Designing a nanobody against a bacterial SEL1-like repeat protein

A leucine on one of the target's helices sits at the center of this site, with a methionine and a phenylalanine beside it and lysines and an arginine around the rim. The target is a bacterial SEL1-like repeat protein, and the binder is a nanobody, a single antibody domain with three binding loops, CDR1 to CDR3. All structures and outcomes here are model predictions, untested at the bench.

Target sequence: MRTSIVVISCVLLSANAALAQDCKDGLAAYATEDYPKAVTIFQPLAAKGDDCAQYQLGEMYMQGKGVPQDKARALELFKKAAAQGNQKAKLMAGFLERK

Starting nanobody: EVQLVESGGGQVETGGSLRLSCQASGSSISLYDTAWFRQRPGKEREFVATISGRTGSTTYGSSVKGRFTISRDNAKSTVYLQMNSLKPEDTAVYYCYAQDDDYDSWGQGTQVTVSS

Modelled complex:
């Protein structure tokens, strides 16, 4: 029996069970100032293209909340969210890039 | 080039309200995405609220959502920030900010002080 097949099956089941969290869950953690938890929620959502999470994680990088401050990383995230029509992210990308 | 002048700052008790105004001159406010930022003592400027020039859509920072309302009057070329349920943590210099594709502009800021 191949170990890879069993691992793939477990990953598929875990993926179906793991679709519970959204940007609102990350915002709730942020509101209680649990920044490590907010980052752990926002990061996978941002990687999947969730523009709300991309914006919020960008703001956290800009201010150094739950992650070390990194304005270049913040700008990258704001641009991804802005490309999806996120209004706050468009404003913040322009703010960071201003000439 | 748009020029921005804020007004309406001052001192208010916890739980009170203030309305900030940002009057634009030199160009129509509707040509810009307009925002309020604030700078609390010892902190960097932080986003408060924005209103889209094109659509009039509004969005808020999480710490002010439900308490603050951004709005505009295009005929007066003015953007407002209605601040309700004020807390000492809202004490800051509030800045009006406007941007388009090429330029941005800042007002000089207005002080808001919330006493306990």
């Amino acid at each position: 029996m191949r170990t890879s097949i069993v691992v793939i099956s477990c990953v598929l089941l875990s993926a179906n069970a793991a679709l519970a969290q959204d940007c609102k869950d990350g915002l709730a953690a942020y509101a209680t100032e649990d920044y490590p938890k907010a980052v752990t929620i926002f990061q996978p959502l941002a990687a999947k293209g969730d523009d709300c999470a991309q914006y919020q994680l960008g703001e956290m990088y800009m201010q150094g909340k739950g992650v070390p401050q990194d304005k270049a990383r913040a700008l990258e995230l704001f641009k991804k969210a802005a490309a999806q029509g996120n209004q706050k992210a468009k404003l913040m990308a322009g703010f960071l890039e201003r000439k | 080039e748009v020029q921005l002048v804020e007004s309406g700052g001052g001192q208010v008790e916890t739980g009170g309200s203030l309305r900030l105004s940002c009057q634009a001159s030199g160009s129509s406010i509707s040509l810009y995405d307009t925002a309020w930022f604030r700078q609390r003592p010892g902190k960097e400027r932080e986003f408060v609220a924005t209103i889209s020039g094109r659509t009039g859509s509004t969005t808020y920072g999480s710490s002010v959502k439900g308490r603050f309302t951004i709005s505009r009057d295009n005929a007066k070329s003015t953007v407002y920030l209605q601040m309700n349920s004020l807390k000492p943590e809202d004490t800051a210099v509030y800045y009006c900010y406007a941007q388009d594709d090429d330029y941005d502009s800042w007002g000089q800021g207005t002080q808001v002080t919330v006493s306990s």

Residues are numbered sequentially along each chain, without an antibody numbering scheme. At the start, the central leucine, target L91, is surrounded by binder A35, F37, F47, Y97 and Q99. Binder F37 and F47 also meet target M92, and binder F37 and W106 meet target F95. At the rim, binder D33 pairs with target K90, and binder E44 with target K71.

Each candidate makes its substitutions in the template, the best design so far, and is compared with it. Substitutions always refer to the nanobody.

Candidate 1. T58Q lengthens a CDR2 threonine that only grazes target Q87. Relative to the template, T58Q probably binds about the same in the model. The glutamine also just grazes Q87, so its extra reach seems to find no use. The template is unchanged.

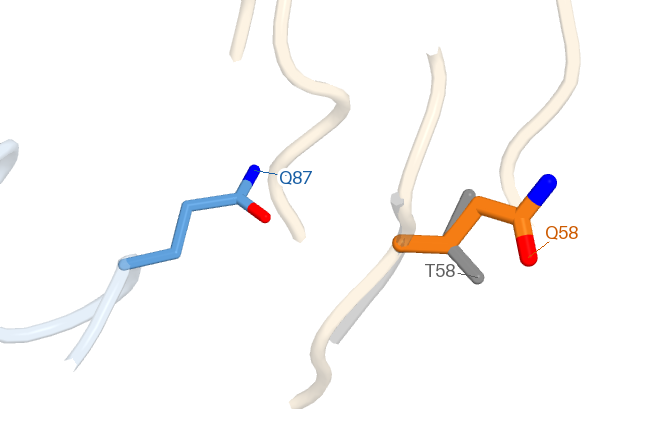
T58Q beside target Q87, with the old side chain in gray, the new one in orange and target residues in blue. Each close-up shows one of several predicted models, with close polar atoms joined by dashes; a bond that most other predictions lack is treated as absent in the text.

Candidate 2. I51R puts a long, charged side chain in place of a CDR2 isoleucine that has no regular contact with the target. Predicted binding drops, and the template stays. The arginine only brushes target Q87, while binder F47 loses its contact with target M92. This position usually points into a nanobody's core, so arginine may disturb the strands that present the binding face.

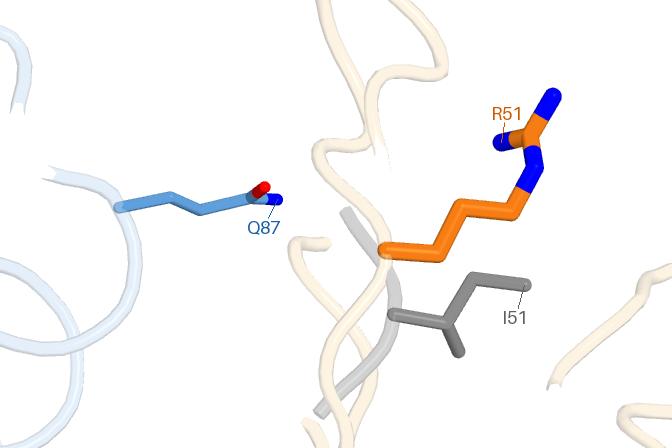
I51R, shown with target Q87.

Candidate 3. D100G+Y103W changes two CDR3 residues, neither in consistent contact with the target. Binding by this variant is predicted to surpass that of the template, and it becomes the new template. G100 still makes no lasting contact, W103 skims target K99, and binder T59 gains contact with target Q87. These small changes do not explain the gain well. Glycine may let the loop settle more comfortably, but neither substitution can take the credit alone.

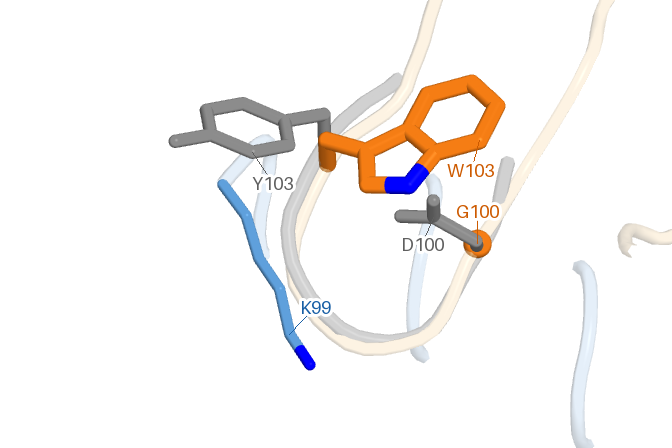
D100G+Y103W, shown with target K99.

Candidate 4. Y97F+W103Q removes the hydroxyl from a tyrosine lying against target L91 and F95, and replaces the tryptophan that skims target K99. The pair is expected to bind far more loosely than the template and is set aside. The model cannot place this nanobody with confidence, so there are no new contacts to interpret. Either substitution, or both, could be responsible.

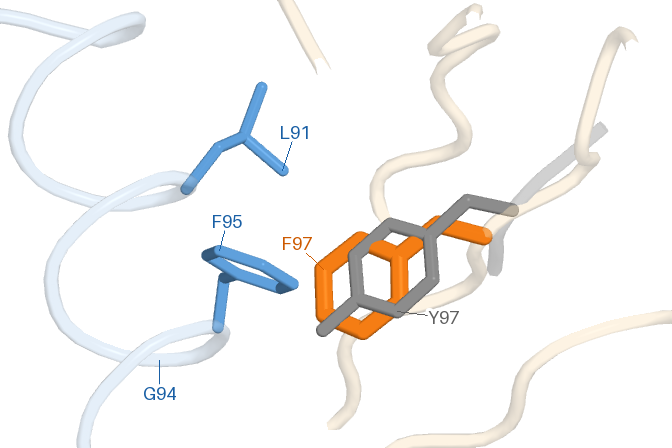
The Y97F substitution, shown with target L91, G94 and F95.

Candidate 5. D33G+D101G removes two aspartates. In CDR1, D33 forms a salt bridge with target K90, and in CDR3, D101 hydrogen-bonds to target K99 through its backbone. Relative to the template, the pair is predicted to bind far worse, and it is not kept. No reliable arrangement of the complex emerges. Losing negative charge near a basic surface could matter, as could the extra flexibility of two glycines.

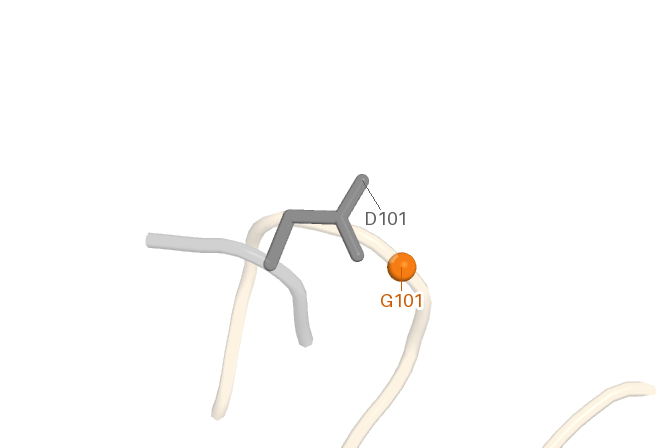
The D101G substitution, with no target residue near enough to be drawn.

Candidate 6. Q99W acts on a CDR3 glutamine that rests against target L91 and G94 and hydrogen-bonds to the backbone of L91. Binding falls steeply, according to the model, and the template stands. The variant's position on the target is too uncertain to read contacts from. Glycine G94 lets a partner come very close to the helix, and a rigid tryptophan probably cannot reproduce the glutamine's fit and hydrogen bond there.

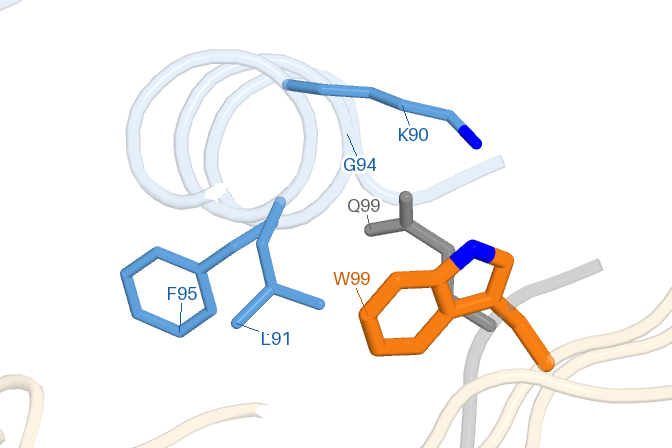
Q99W laid onto the template's pose, with target K90, L91, G94 and F95.

Candidate 7. T59D gives a negative charge to a CDR2 position where threonine lies against target Q87 and K88. Predicted binding by this variant far exceeds that of the template, and it takes over as template, carrying D100G+Y103W along. The aspartate keeps both contacts and adds a salt bridge with K88 and a hydrogen bond to its backbone. The likely advantage is that one short side chain satisfies both the lysine's charge and its main chain.

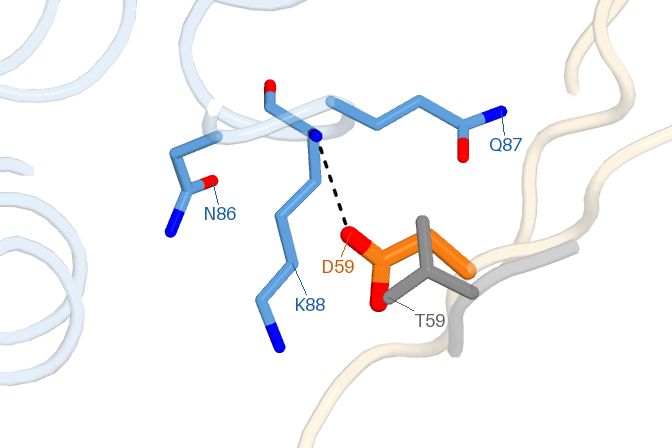
T59D, shown with target N86, Q87 and K88.

Candidate 8. D59E lengthens by one carbon the aspartate that touches target Q87 and holds K88 by a salt bridge and a backbone hydrogen bond. The model marks this variant as looser than the template, so D59 stays. Glutamate still touches Q87 and K88 but makes neither polar bond. The charge is identical, which suggests that the exact placement of the carboxylate is what counts.

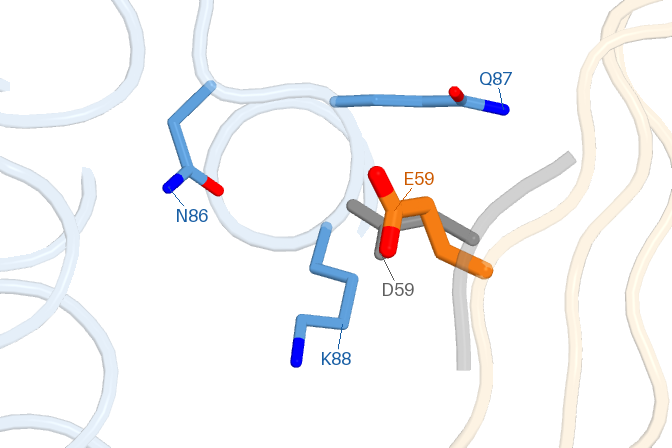
D59E, shown with target N86, Q87 and K88.

Candidate 9. D33L+I51V changes an aspartate that, in the present template, only grazes target K90 and L91, and an isoleucine that grazes target Q87. Relative to the template, the pair is computed to bind much worse and is dropped. L33 just reaches L91, and V51 falls out of contact. Binder D59 also loses its contact with Q87 and its hydrogen bond to the K88 backbone. Lost charge near K90 or a shifted CDR2 could each contribute.

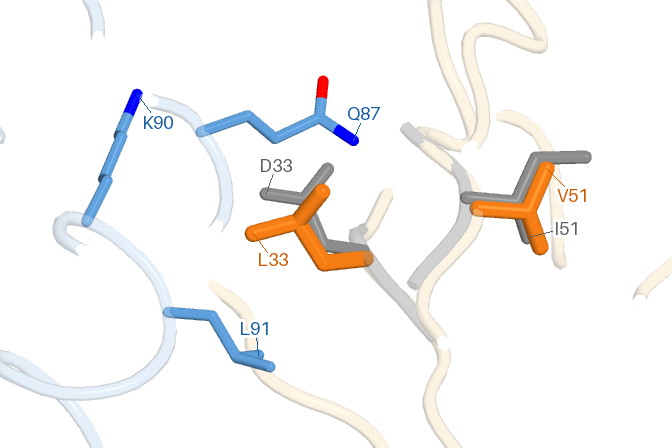
D33L+I51V, shown with target Q87, K90 and L91.

Candidate 10. T58A trims the threonine at the edge of target Q87 to a methyl group. Binding holds about steady in the model, and the template keeps T58. Alanine brushes Q87 just as lightly. Since both a longer and a shorter residue are tolerated, this side chain probably contributes little.

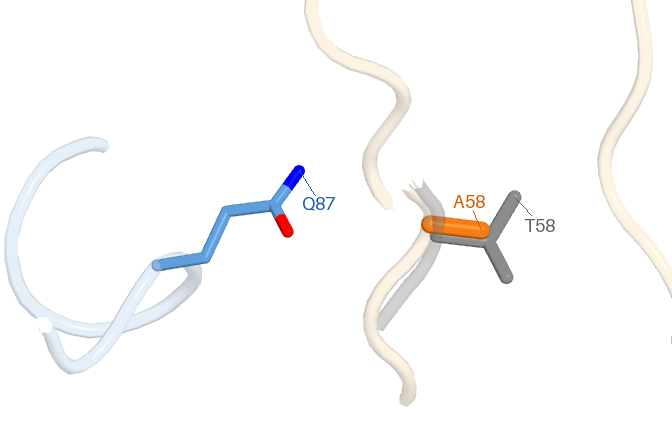
T58A, shown with target Q87.

Candidate 11. G100L+D102G changes two CDR3 residues near target R98. In the present template, G100 hydrogen-bonds to it through its backbone, and D102 touches it lightly. Binding by this variant is predicted to trail that of the template, which is retained. L100 loses the hydrogen bond, while G102 still skims R98. Leucine may restrict a backbone shape that glycine allows, although removing an acid near the arginine could also be costly.

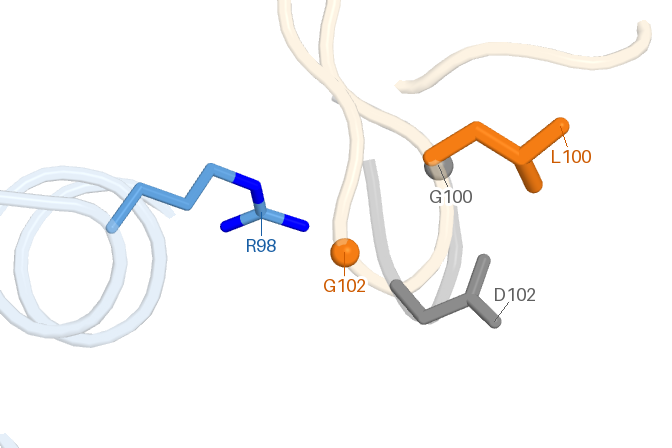
G100L+D102G, shown with target R98.

Candidate 12. S28D+Q99L alters a CDR1 serine away from the interface and the glutamine that touches target L91 and G94 and bonds to the L91 backbone. The prediction is for much looser binding, and the template remains. D28 stays clear of the target. L99 keeps both contacts, but its hydrocarbon side chain cannot form the hydrogen bond. That loss is the likelier cause, though S28D is not tested separately.

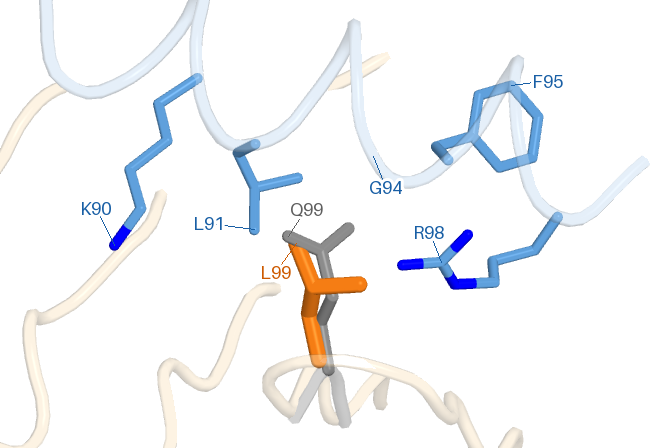
The Q99L substitution, shown with target K90, L91, G94, F95 and R98.

Candidate 13. S52F+D102S replaces a CDR2 serine that just reaches target Q87 and the aspartate that skims target R98. Relative to the template, the pair is expected to bind far worse and is discarded. S102 still skims R98, and F52 now presses against Q87. However, binder T50 loses its contact with Q87, binder S57 loses its backbone hydrogen bond to Q87, and binder F37 parts from target L91. The ring may wedge the surfaces apart, with the lost charge at 102 possibly adding to the cost.

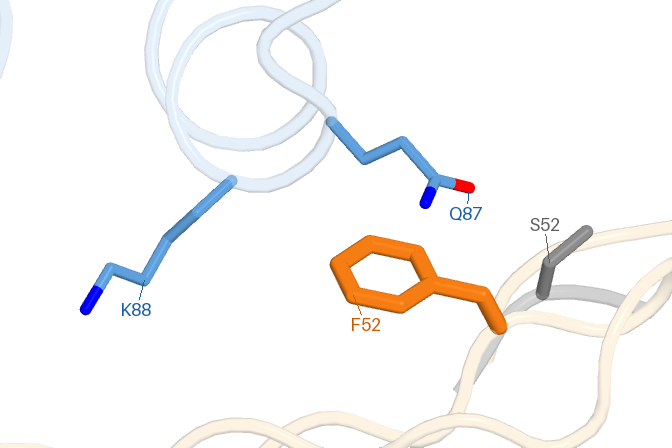
The S52F substitution, shown with target Q87 and K88.

Candidate 14. T58N+D104Y changes the threonine that grazes target Q87 and a CDR3 aspartate lying against target R98. Modelled binding drops sharply, and the template is kept. N58 is out of contact, while Y104 still meets R98. Binder Q99 trades its hydrogen bond to the L91 backbone for bonds to the target's K90 backbone and R98, and binder D59 loses its Q87 contact and its bond to the K88 backbone. Given the tolerance at 58, D104Y is the stronger suspect, perhaps because it removes charge and shifts the fit.

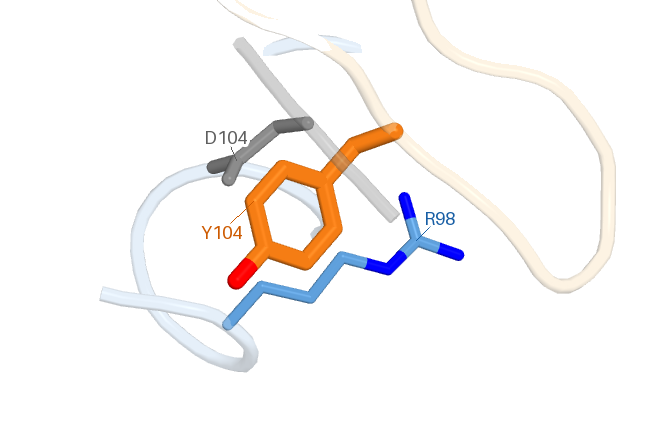
The D104Y substitution, shown with target R98.

Candidate 15. Y97F, this time alone, takes the hydroxyl off the tyrosine resting on target L91. Binding by this variant is predicted to fall far short of that of the template, so Y97 stays. The ring still meets L91, but binder Q99 loses contact with target G94. The hydroxyl may help position neighboring side chains, though the contacts do not show how. This substitution could by itself account for the loss in candidate 4.

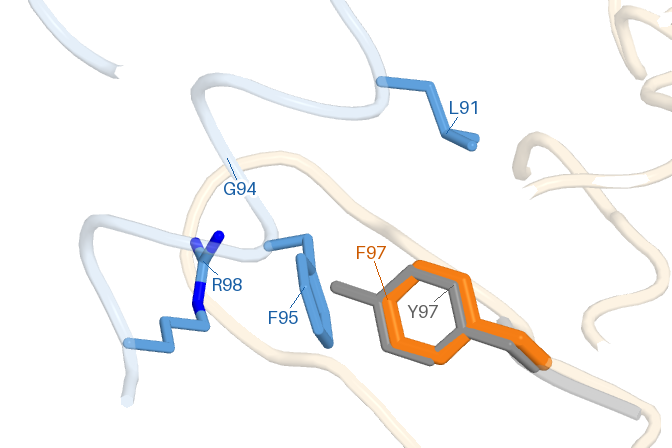
Y97F, shown with target L91, G94, F95 and R98.

Candidate 16. S52I places a branched hydrophobic residue where serine lightly touches target Q87. The model rates it far looser than the template, and it is not carried forward. Isoleucine makes fuller contact with Q87, but binder T50 loses its own, and binder S57 loses its hydrogen bonds to Q87. This echoes S52F and suggests that bulk at 52 displaces better interactions than it creates.

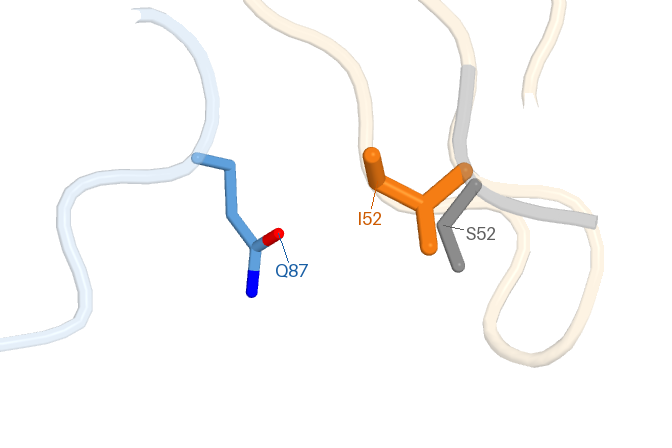
S52I, shown with target Q87.

Candidate 17. T50I+G100T changes a CDR2 threonine lying against target Q87 and the glycine whose backbone bonds to target R98. Relative to the template, the pair probably binds worse in the model and is left behind. I50 touches L91 as well as Q87, T100 keeps the backbone bond, and binder D101 gains a salt bridge with target K90. Against that, binder F47 parts from target M92, and binder D59 loses its Q87 contact and its bond to the K88 backbone. The new contacts apparently do not repay these losses, and either substitution may be behind them.

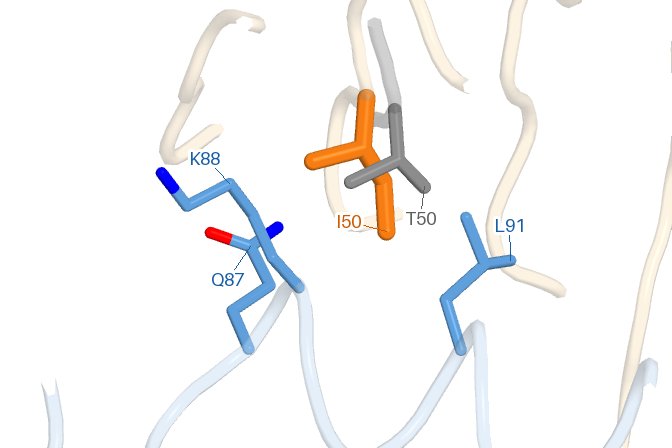
The T50I substitution, shown with target Q87, K88 and L91.

Candidate 18. D59T+Q99L replaces the aspartate that touches target Q87 and bonds to K88, along with the glutamine that touches target G94 and bonds to the L91 backbone. Predicted binding declines steeply, and the template holds. T59 retains only a simple contact with K88, and L99 only one with L91. Binder S57 also loses its backbone hydrogen bond to Q87. Undoing T59D should be costly by itself, so the share due to Q99L is uncertain.

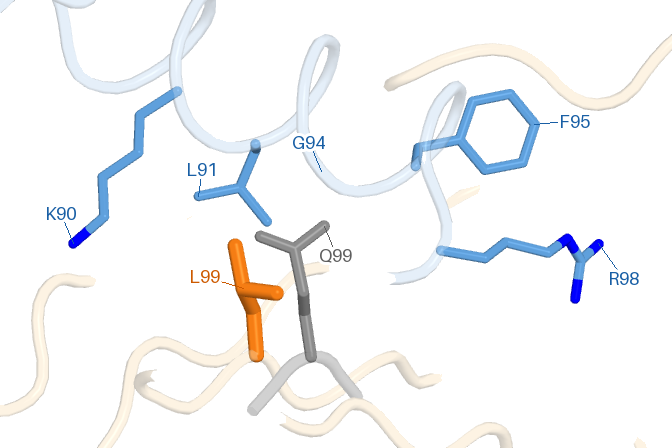
The Q99L substitution, drawn with target K90, L91, G94, F95 and R98.

The best design overall is candidate 7, which differs from the start by T59D+D100G+Y103W. It is predicted to bind far better than the starting nanobody, with a confidently modelled interface.

Final nanobody: EVQLVESGGGQVETGGSLRLSCQASGSSISLYDTAWFRQRPGKEREFVATISGRTGSTDYGSSVKGRFTISRDNAKSTVYLQMNSLKPEDTAVYYCYAQGDDWDSWGQGTQVTVSS

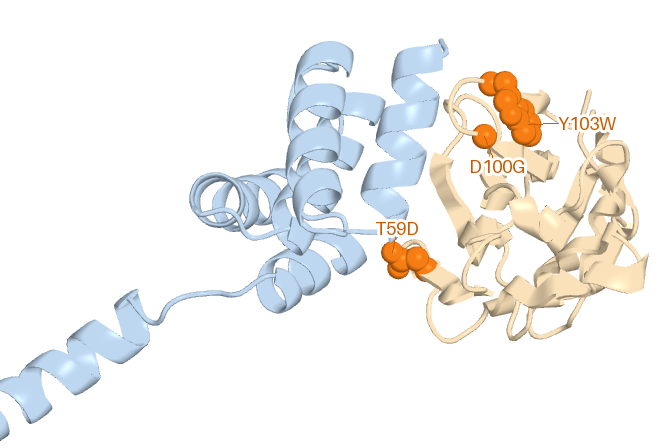
The whole final complex, with the target in pale blue, the binder in pale orange and the side chains that differ from the start as orange spheres.

The predictions favor a binder that covers the target's hydrophobic patch and meets its rim with precisely placed polar groups. Binder A35, F37, F47 and W106 cover target L91, M92 and F95, and binder E44 meets target Q69 and K71, although none of these binder positions is varied here. Beside L91, the model prefers tyrosine at binder position 97, hydroxyl included, and glutamine at 99, which can bond to the target backbone.

At target K88, the predictions favor aspartate at binder position 59 over threonine or glutamate. Around target Q87, they favor a small serine at 52, leaving room for binder T50 and S57, while position 58 accepts glutamine or alanine. Near target R98, they favor the CDR3 carrying G100 and W103, which in the final design bonds to the arginine through the backbone at 100, 101 and 103.

The changes to avoid, on these predictions, are bulk at 52, arginine at 51, phenylalanine at 97 and hydrophobic replacements at 99. Removing the aspartates at 33, 101, 102 or 104 also looks risky, though each is lost only alongside another substitution. On this target, an added contact tends not to raise predicted affinity when it costs the existing hydrogen bonds.